A binder for this site on the Fido domain-containing protein from the Terrabacteria group has to cover a largely water-repelling surface, built from aliphatic and aromatic side chains on helices, while accommodating the positively charged lysines and arginines among them. Every structure and outcome here is a computed prediction, untested by experiment.

Target sequence: MSVRYLGLADYVAIAVEVTGLDAETVMRAPNLGLADSALHAPAGIFDETEFYPDFVDKAAVLVVRLAKNHPLPDGNKRAAWVALRLFVEINVGAWSRRRPLMMRSGLCSLSPQASGARPRWRNGFAIS

Starting binder: PLSREEILETLRVGAFLLLIYADPDAEDDDDDLVPILPDLPPARVRMLQRAFDRVADPRVERKARRVFRRYERRRQ

A model of the two together, with the target as the first chain:
């Protein structure tokens, strides 16, 4: 077992960054348990078998649940995107140590794209 | 550890997911955003389509069908 998963503390840090609220305020958000549920989904198992054995499928369920569950009052799309990038980063080796994917964020500007499905979101995807 | 290809594919798949789930009722985003979505291998496109068919949310299913329909036309 080698996949490393995000925890609620990771998500709270992301939410603080994305929303500008302090950690106490984020921790008191009424729907934060929905984020916790989303964070556990990728590791889900039934009868000793993983629901999501491929990493891409784990990342997919993480993103879908964070976006769908709407745990924050605002910034959920941006938080889900940052969470996806962090999930990838903690599971890579030397590549992630050289430069976090977020450092290519000139292609993935967070401020205007967080308000809608803008092309700048996709530029972060072309990190090649 | 993840390979470079797995990293890129994961982030590219994430782009499709966020477009669809960010605002599943929005239709105008389809015209502006689908042309600039990254290319995916056909097997991955089919996997995503099946995943969205399993979602118990008709708004998401309709959005996904629109997005992938337009995406497929873009590739022609």
């Amino acid at each position: 077992m080698s996949v490393r998963y995000l925890g609620l503390a990771d998500y709270v840090a992301i939410a603080v960054e994305v929303t500008g609220l302090d950690a106490e305020t984020v921790m008191r958000a009424p729907n934060l348990g929905l984020a916790d549920s989303a964070l556990h989904a990728p590791a889900g198992i039934f009868d000793e078998t993983e629901f999501y054995p491929d990493f891409v499928d784990k990342a997919a369920v993480l993103v879908v649940r964070l976006a769908k569950n709407h745990p924050l009052p605002d910034g959920n799309k941006r938080a889900a995107w940052v969470a996806l990038r962090l999930f990838v980063e903690i599971n890579v080796g030397a590549w992630s140590r050289r430069r976090p994917l977020m450092m290519r964020s000139g292609l993935c500007s967070l401020s205007p794209q967080a308000s809608g499905a803008r092309p700048r979101w996709r530029n972060g995807f072309a990190i090649s | 550890p993840l390979s470079r290809e797995e990293i890129l594919e994961t982030l590219r798949v994430g782009a499709f997911l966020l477009l669809i789930y960010a605002d599943p009722d929005a239709e105008d985003d389809d015209d502006d955003l689908v042309p600039i979505l990254p290319d995916l291998p056909p097997a991955r496109v089919r996997m995503l389509q099946r995943a969205f068919d399993r979602v118990a949310d008709p708004r998401v299913e309709r959005k996904a069908r629109r997005v992938f329909r337009r995406y497929e036309r873009r590739r022609q």

The starting binder, our initial running best, lays its first helix across the site, from Ile7 against the target's Val88 to Tyr21 against the target's Val64 and Lys68.

## Round 1: D32E

Assuming the binder acquires D32E, the complex is predicted to be more stable. The change lengthens an acidic side chain in the second helix, but neither version keeps a steady contact with the target. The binder shifts, and its Glu9 meets the target's Val56, so the benefit may be indirect. D32E is kept.

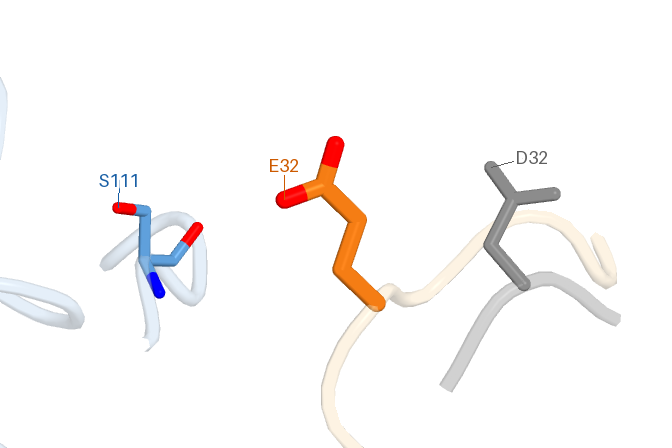
D32E near the target's Ser111, with the old side chain gray, the new one orange and the target blue. In every panel, a dashed line is a polar contact in that particular model; some don't hold up in repeat predictions, and the text doesn't count them.

## Round 2: I7A and L18I

The model says I7A with L18I strengthens the interface. Both lie in the first helix. Ile7 rests on the target's Val88 and Val92, whereas alanine only grazes Val88. Ile18 keeps leucine's contacts with the target's Val63, Lys77 and Trp81 and adds Ala80, while a shift brings the binder's Leu11 onto Val88. Both changes carry forward, though this round cannot divide the credit.

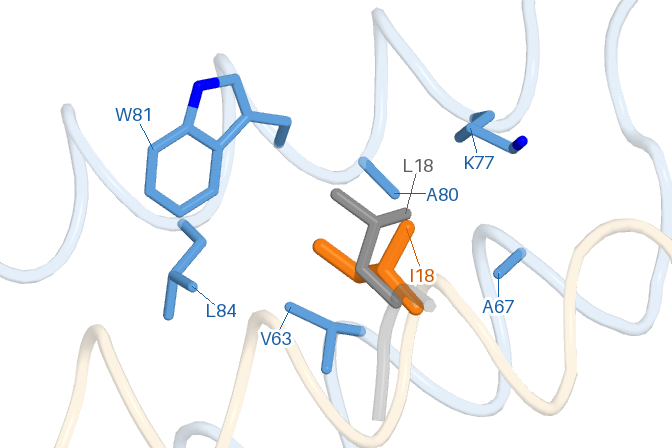
L18I among the target's Val63, Lys77, Ala80 and Trp81.

## Round 3: P38E

The P38E variant is compared with the running best, and its predicted binding is far better. Neither proline nor glutamate at this second-helix position has a lasting target contact. The binder moves and its Leu33 leaves the target's Trp81, which does not explain so large a gain. P38E joins the running best.

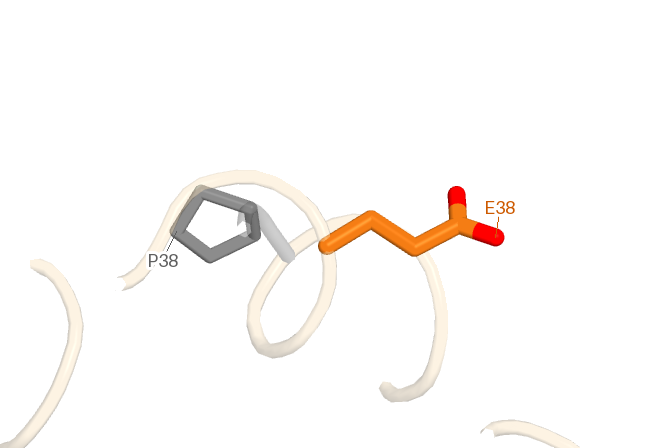
P38E, with no target residue close enough to draw.

## Round 4: L19F

With L19F present, the binder's hold is expected to stay about the same. In the first helix, Leu19 brushes the target's Lys77, while phenylalanine lies against the target's Trp121. Pairing aromatic rings outside the main site brings no evident advantage, and Leu19 stays.

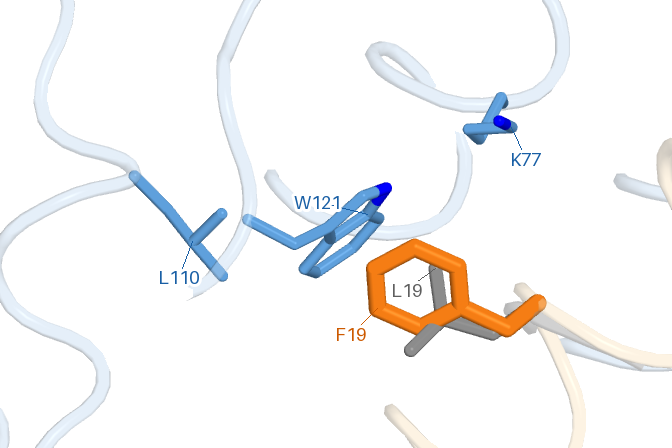
L19F beside the target's Lys77, Leu110 and Trp121.

## Round 5: R4L

If the binder takes on R4L, the modelled complex is less stable. Arg4, early in the first helix, leans on the target's Trp95 despite the like charge of the target's Arg104 nearby. Leucine removes that repulsion but finds no steady partner, perhaps for lack of reach. The binder shifts, gaining a salt bridge from its Asp29 to the target's Lys77, but its Ile18 and Arg44 leave the target's Ala80 and Val56, respectively. Arg4 stays.

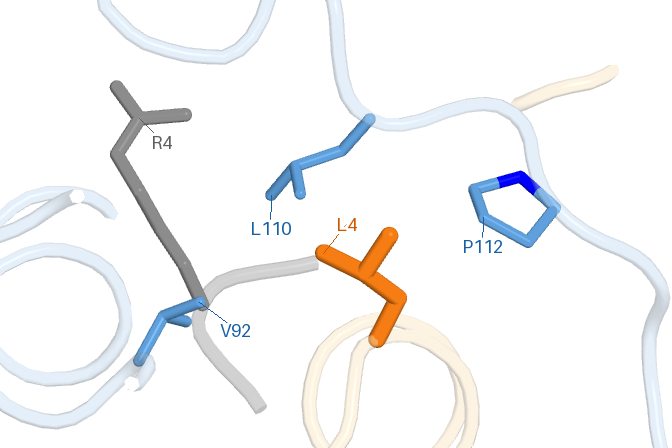
R4L with the target's Val92, Leu110 and Pro112.

## Round 6: A7S

According to the model, A7S leaves the interface about as strong as before. Alanine and serine both sit against the target's Trp95. Their similar size probably matters more here than serine's added hydroxyl. The running best keeps Ala7.

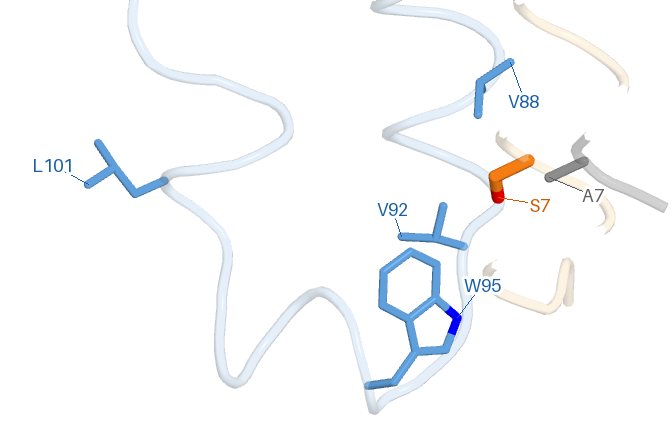
A7S among the target's Val88, Val92, Trp95 and Leu101.

## Round 7: I18L

Set against the running best, the I18L variant is predicted to bind worse. Leucine still touches the target's Val63, Lys77 and Trp81 but misses Ala80. As the binder shifts, its Ala22 and Arg44 also lose contacts. This reversal isolates one change from round 2 and suggests that branching close to the backbone suits this pocket, since the two side chains are equal in size. Ile18 stays.

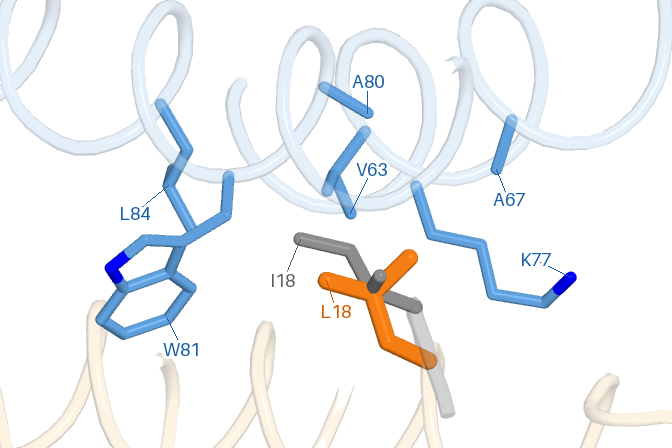
I18L among the target's Val63, Lys77, Ala80 and Trp81.

## Round 8: R4F and R44M

Provided R4F and R44M are present, the binder's hold is expected to loosen. Phe4 keeps arginine's contact with the target's Trp95 and adds Leu101, but Met44, in the third helix, gives up the target's Val56. The accompanying shift pairs the binder's Asp29 with the target's Lys77, yet puts its Glu32 near the target's similarly charged Asp74. Either change could be responsible, and neither is kept.

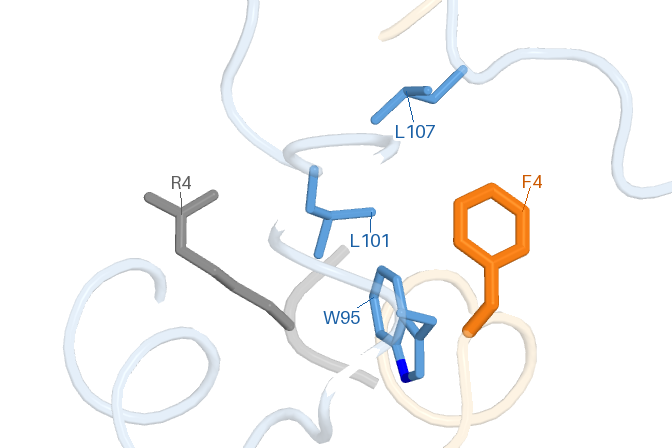
R4F beside the target's Trp95, Leu101 and Leu107.

## Round 9: L2Y

Assuming the binder acquires L2Y, the complex is computed to be less stable. Leu2, in the opening loop, nestles against the target's Phe55, Val88 and Asn91, while its backbone hydrogen-bonds to Asn91 and Trp95. Tyrosine reaches the target's Val3 but loses Val88 and those hydrogen bonds. The larger ring seems to displace the loop, so Leu2 stays.

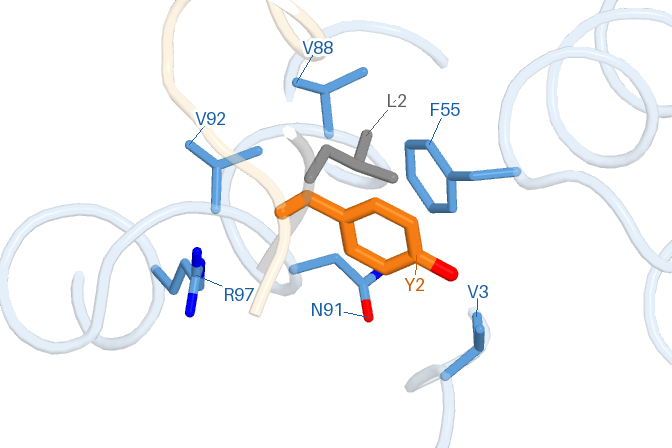
L2Y among the target's Val3, Phe55, Val88 and Asn91.

## Round 10: T10W and I18W

The model says T10W with I18W greatly weakens the interface. Thr10 ordinarily fits against the target's Phe55, Val56 and Val88, and Ile18 occupies the pocket by the target's Ala80. With both tryptophans, the binder cannot be placed reliably. Crowding is plausible at either position, and both changes are dropped.

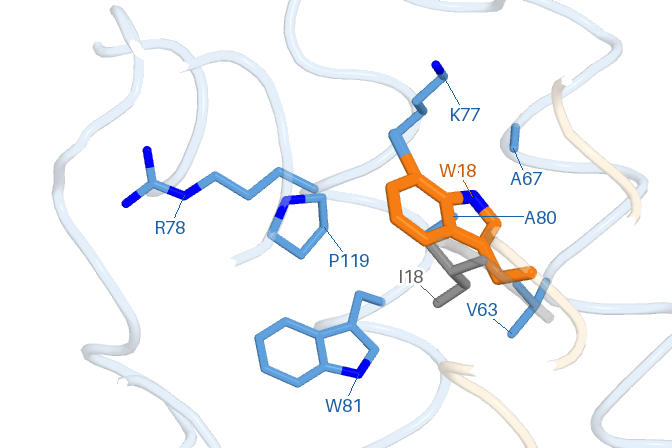
I18W with the target's Val63, Lys77, Ala80 and Trp81.

## Round 11: T10W

The T10W variant alone is weighed against the running best, and its predicted binding is far worse. Again no dependable arrangement emerges. The space that threonine fills between the target's Phe55, Val56 and Val88 probably cannot hold an indole ring. This change suffices for a large loss, leaving the separate effect of I18W unknown. Thr10 stays.

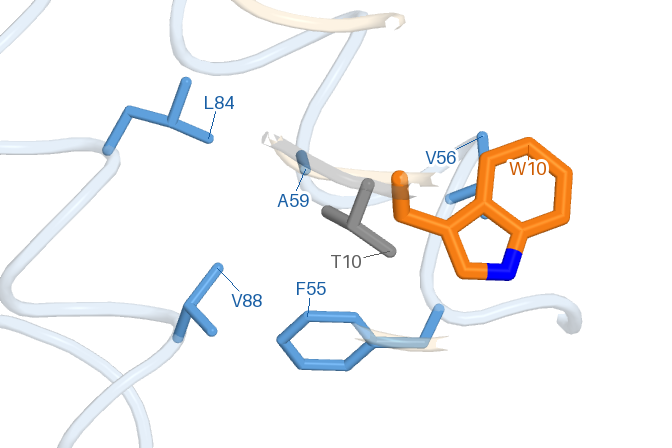
T10W with the target's Phe55, Val56, Ala59, Leu84 and Val88.

## Round 12: R4E and G14I

With R4E and G14I present, the predicted hold loosens sharply. R4E reverses the charge beside the target's Trp95 and Arg104. Gly14, midway along the first helix, skims the target's Val63 and Leu84, so isoleucine may wedge the surfaces apart. The variant has no trustworthy placement, and the two effects cannot be separated. Neither change is kept.

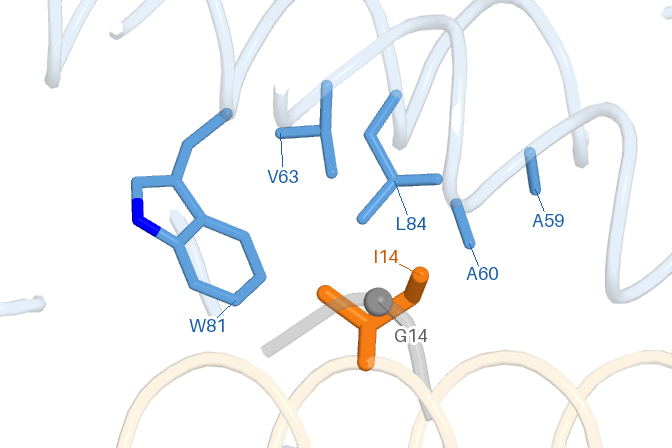
G14I with the target's Ala59, Ala60, Val63, Trp81 and Leu84.

## Round 13: A15F and R44V

If the binder takes on A15F and R44V, the modelled complex is far less stable. Phe15, in the first helix, meets the target's Trp81, as alanine does. Val44 loses arginine's contact with the target's Val56 and only grazes Leu101. The binder shifts, drawing its Leu11 off the target's Val88. Added bulk, lost reach or both may be at fault, and the pair is dropped.

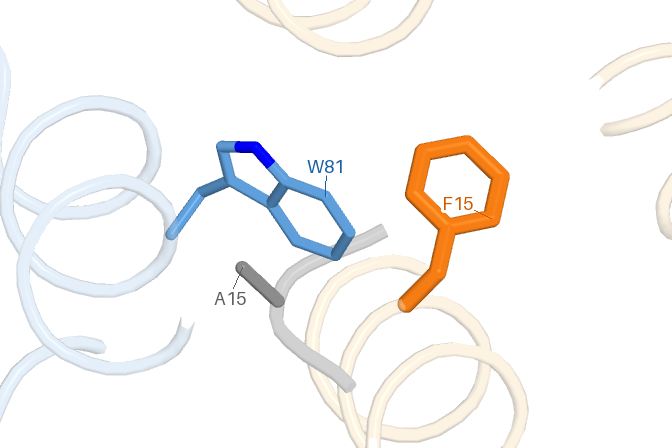
A15F beside the target's Trp81.

## Round 14: R4K

The model says R4K leaves the strength of the interface essentially intact. Lysine preserves the contact with the target's Trp95 without arginine's close approach to the target's Arg104. Together with round 5, this suggests that a long, flexible, basic side chain suits the position. Arg4 remains.

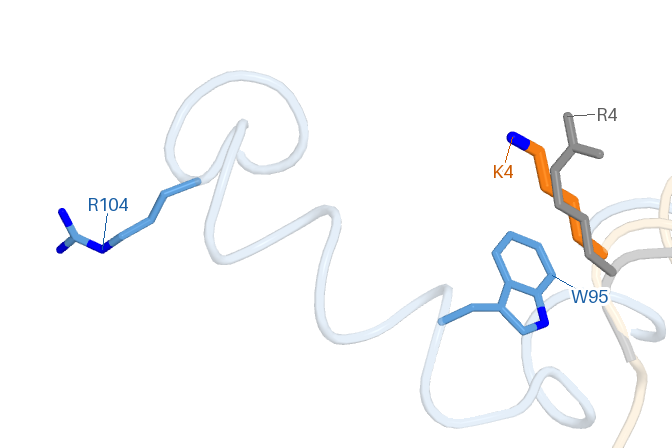
R4K beside the target's Trp95 and Arg104.

## Round 15: L11F

Compared with the running best, the L11F variant has roughly equivalent predicted binding. Leu11, in the first helix, already contacts the target's Trp81, Leu84, Arg85, Val88 and Leu101. Phenylalanine keeps these and adds Met103, while the binder's Arg4 and Leu8 also gain contacts. The pocket appears to accept a ring without rewarding it. Leu11 stays.

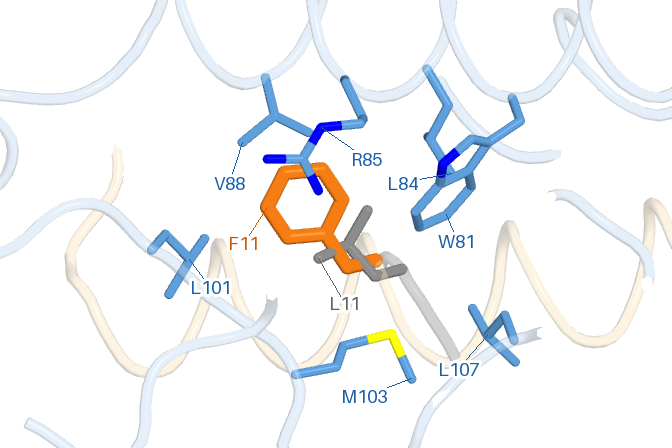
L11F among the target's Trp81, Leu84, Arg85, Val88, Leu101 and Met103.

## Round 16: L8F

Provided L8F is present, the binder's grip is expected to remain much as it is. Leu8, in the first helix, scarcely reaches the target's Leu101, whereas phenylalanine settles against it. The contact may be too peripheral to matter, and Leu8 stays.

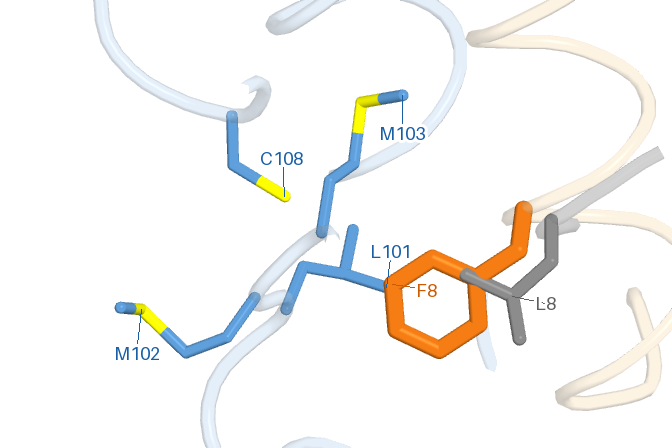
L8F near the target's Leu101, Met102, Met103 and Cys108.

## What the predictions favor

The best design overall carries I7A, L18I, D32E and P38E, and is predicted to bind far better than the start, with a confidently modelled interface.

Final binder: PLSREEALETLRVGAFLILIYADPDAEDDDDELVPILEDLPPARVRMLQRAFDRVADPRVERKARRVFRRYERRRQ

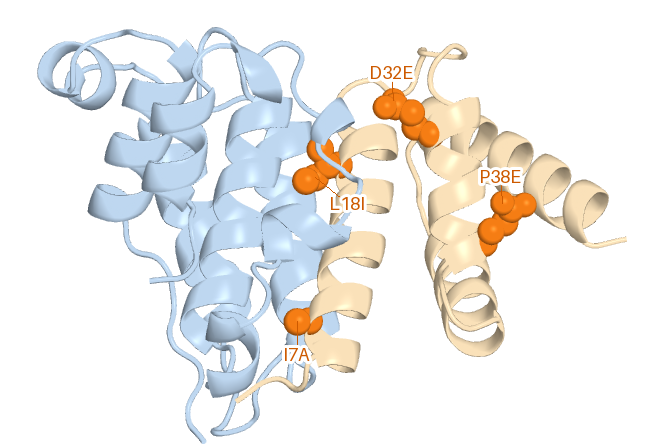
The final complex, with the target pale blue, the binder pale orange and side chains that differ from the start as orange spheres.

The predictions favor a closely fitting, mostly nonpolar first helix. On the binder, that means leucine or phenylalanine at position 11, isoleucine over leucine at 18, and compact threonine at 10, with alanine or serine acceptable at 7. The binder's Val13, Leu17, Tyr21 and Ala22 complete this face but are never varied. Leu2 is favored in the opening loop, as is arginine or lysine at position 4. Glutamates at 32 and especially 38 help for reasons the contacts leave unclear.

The predictions argue against tryptophan at binder position 10, tyrosine at 2 and leucine at 4. Keeping Gly14 and Ala15 small and retaining Arg44 also looks prudent, though that evidence comes only from paired changes. Extra aromatic bulk is at best neutral wherever it is tried, so fit appears to count for more than size.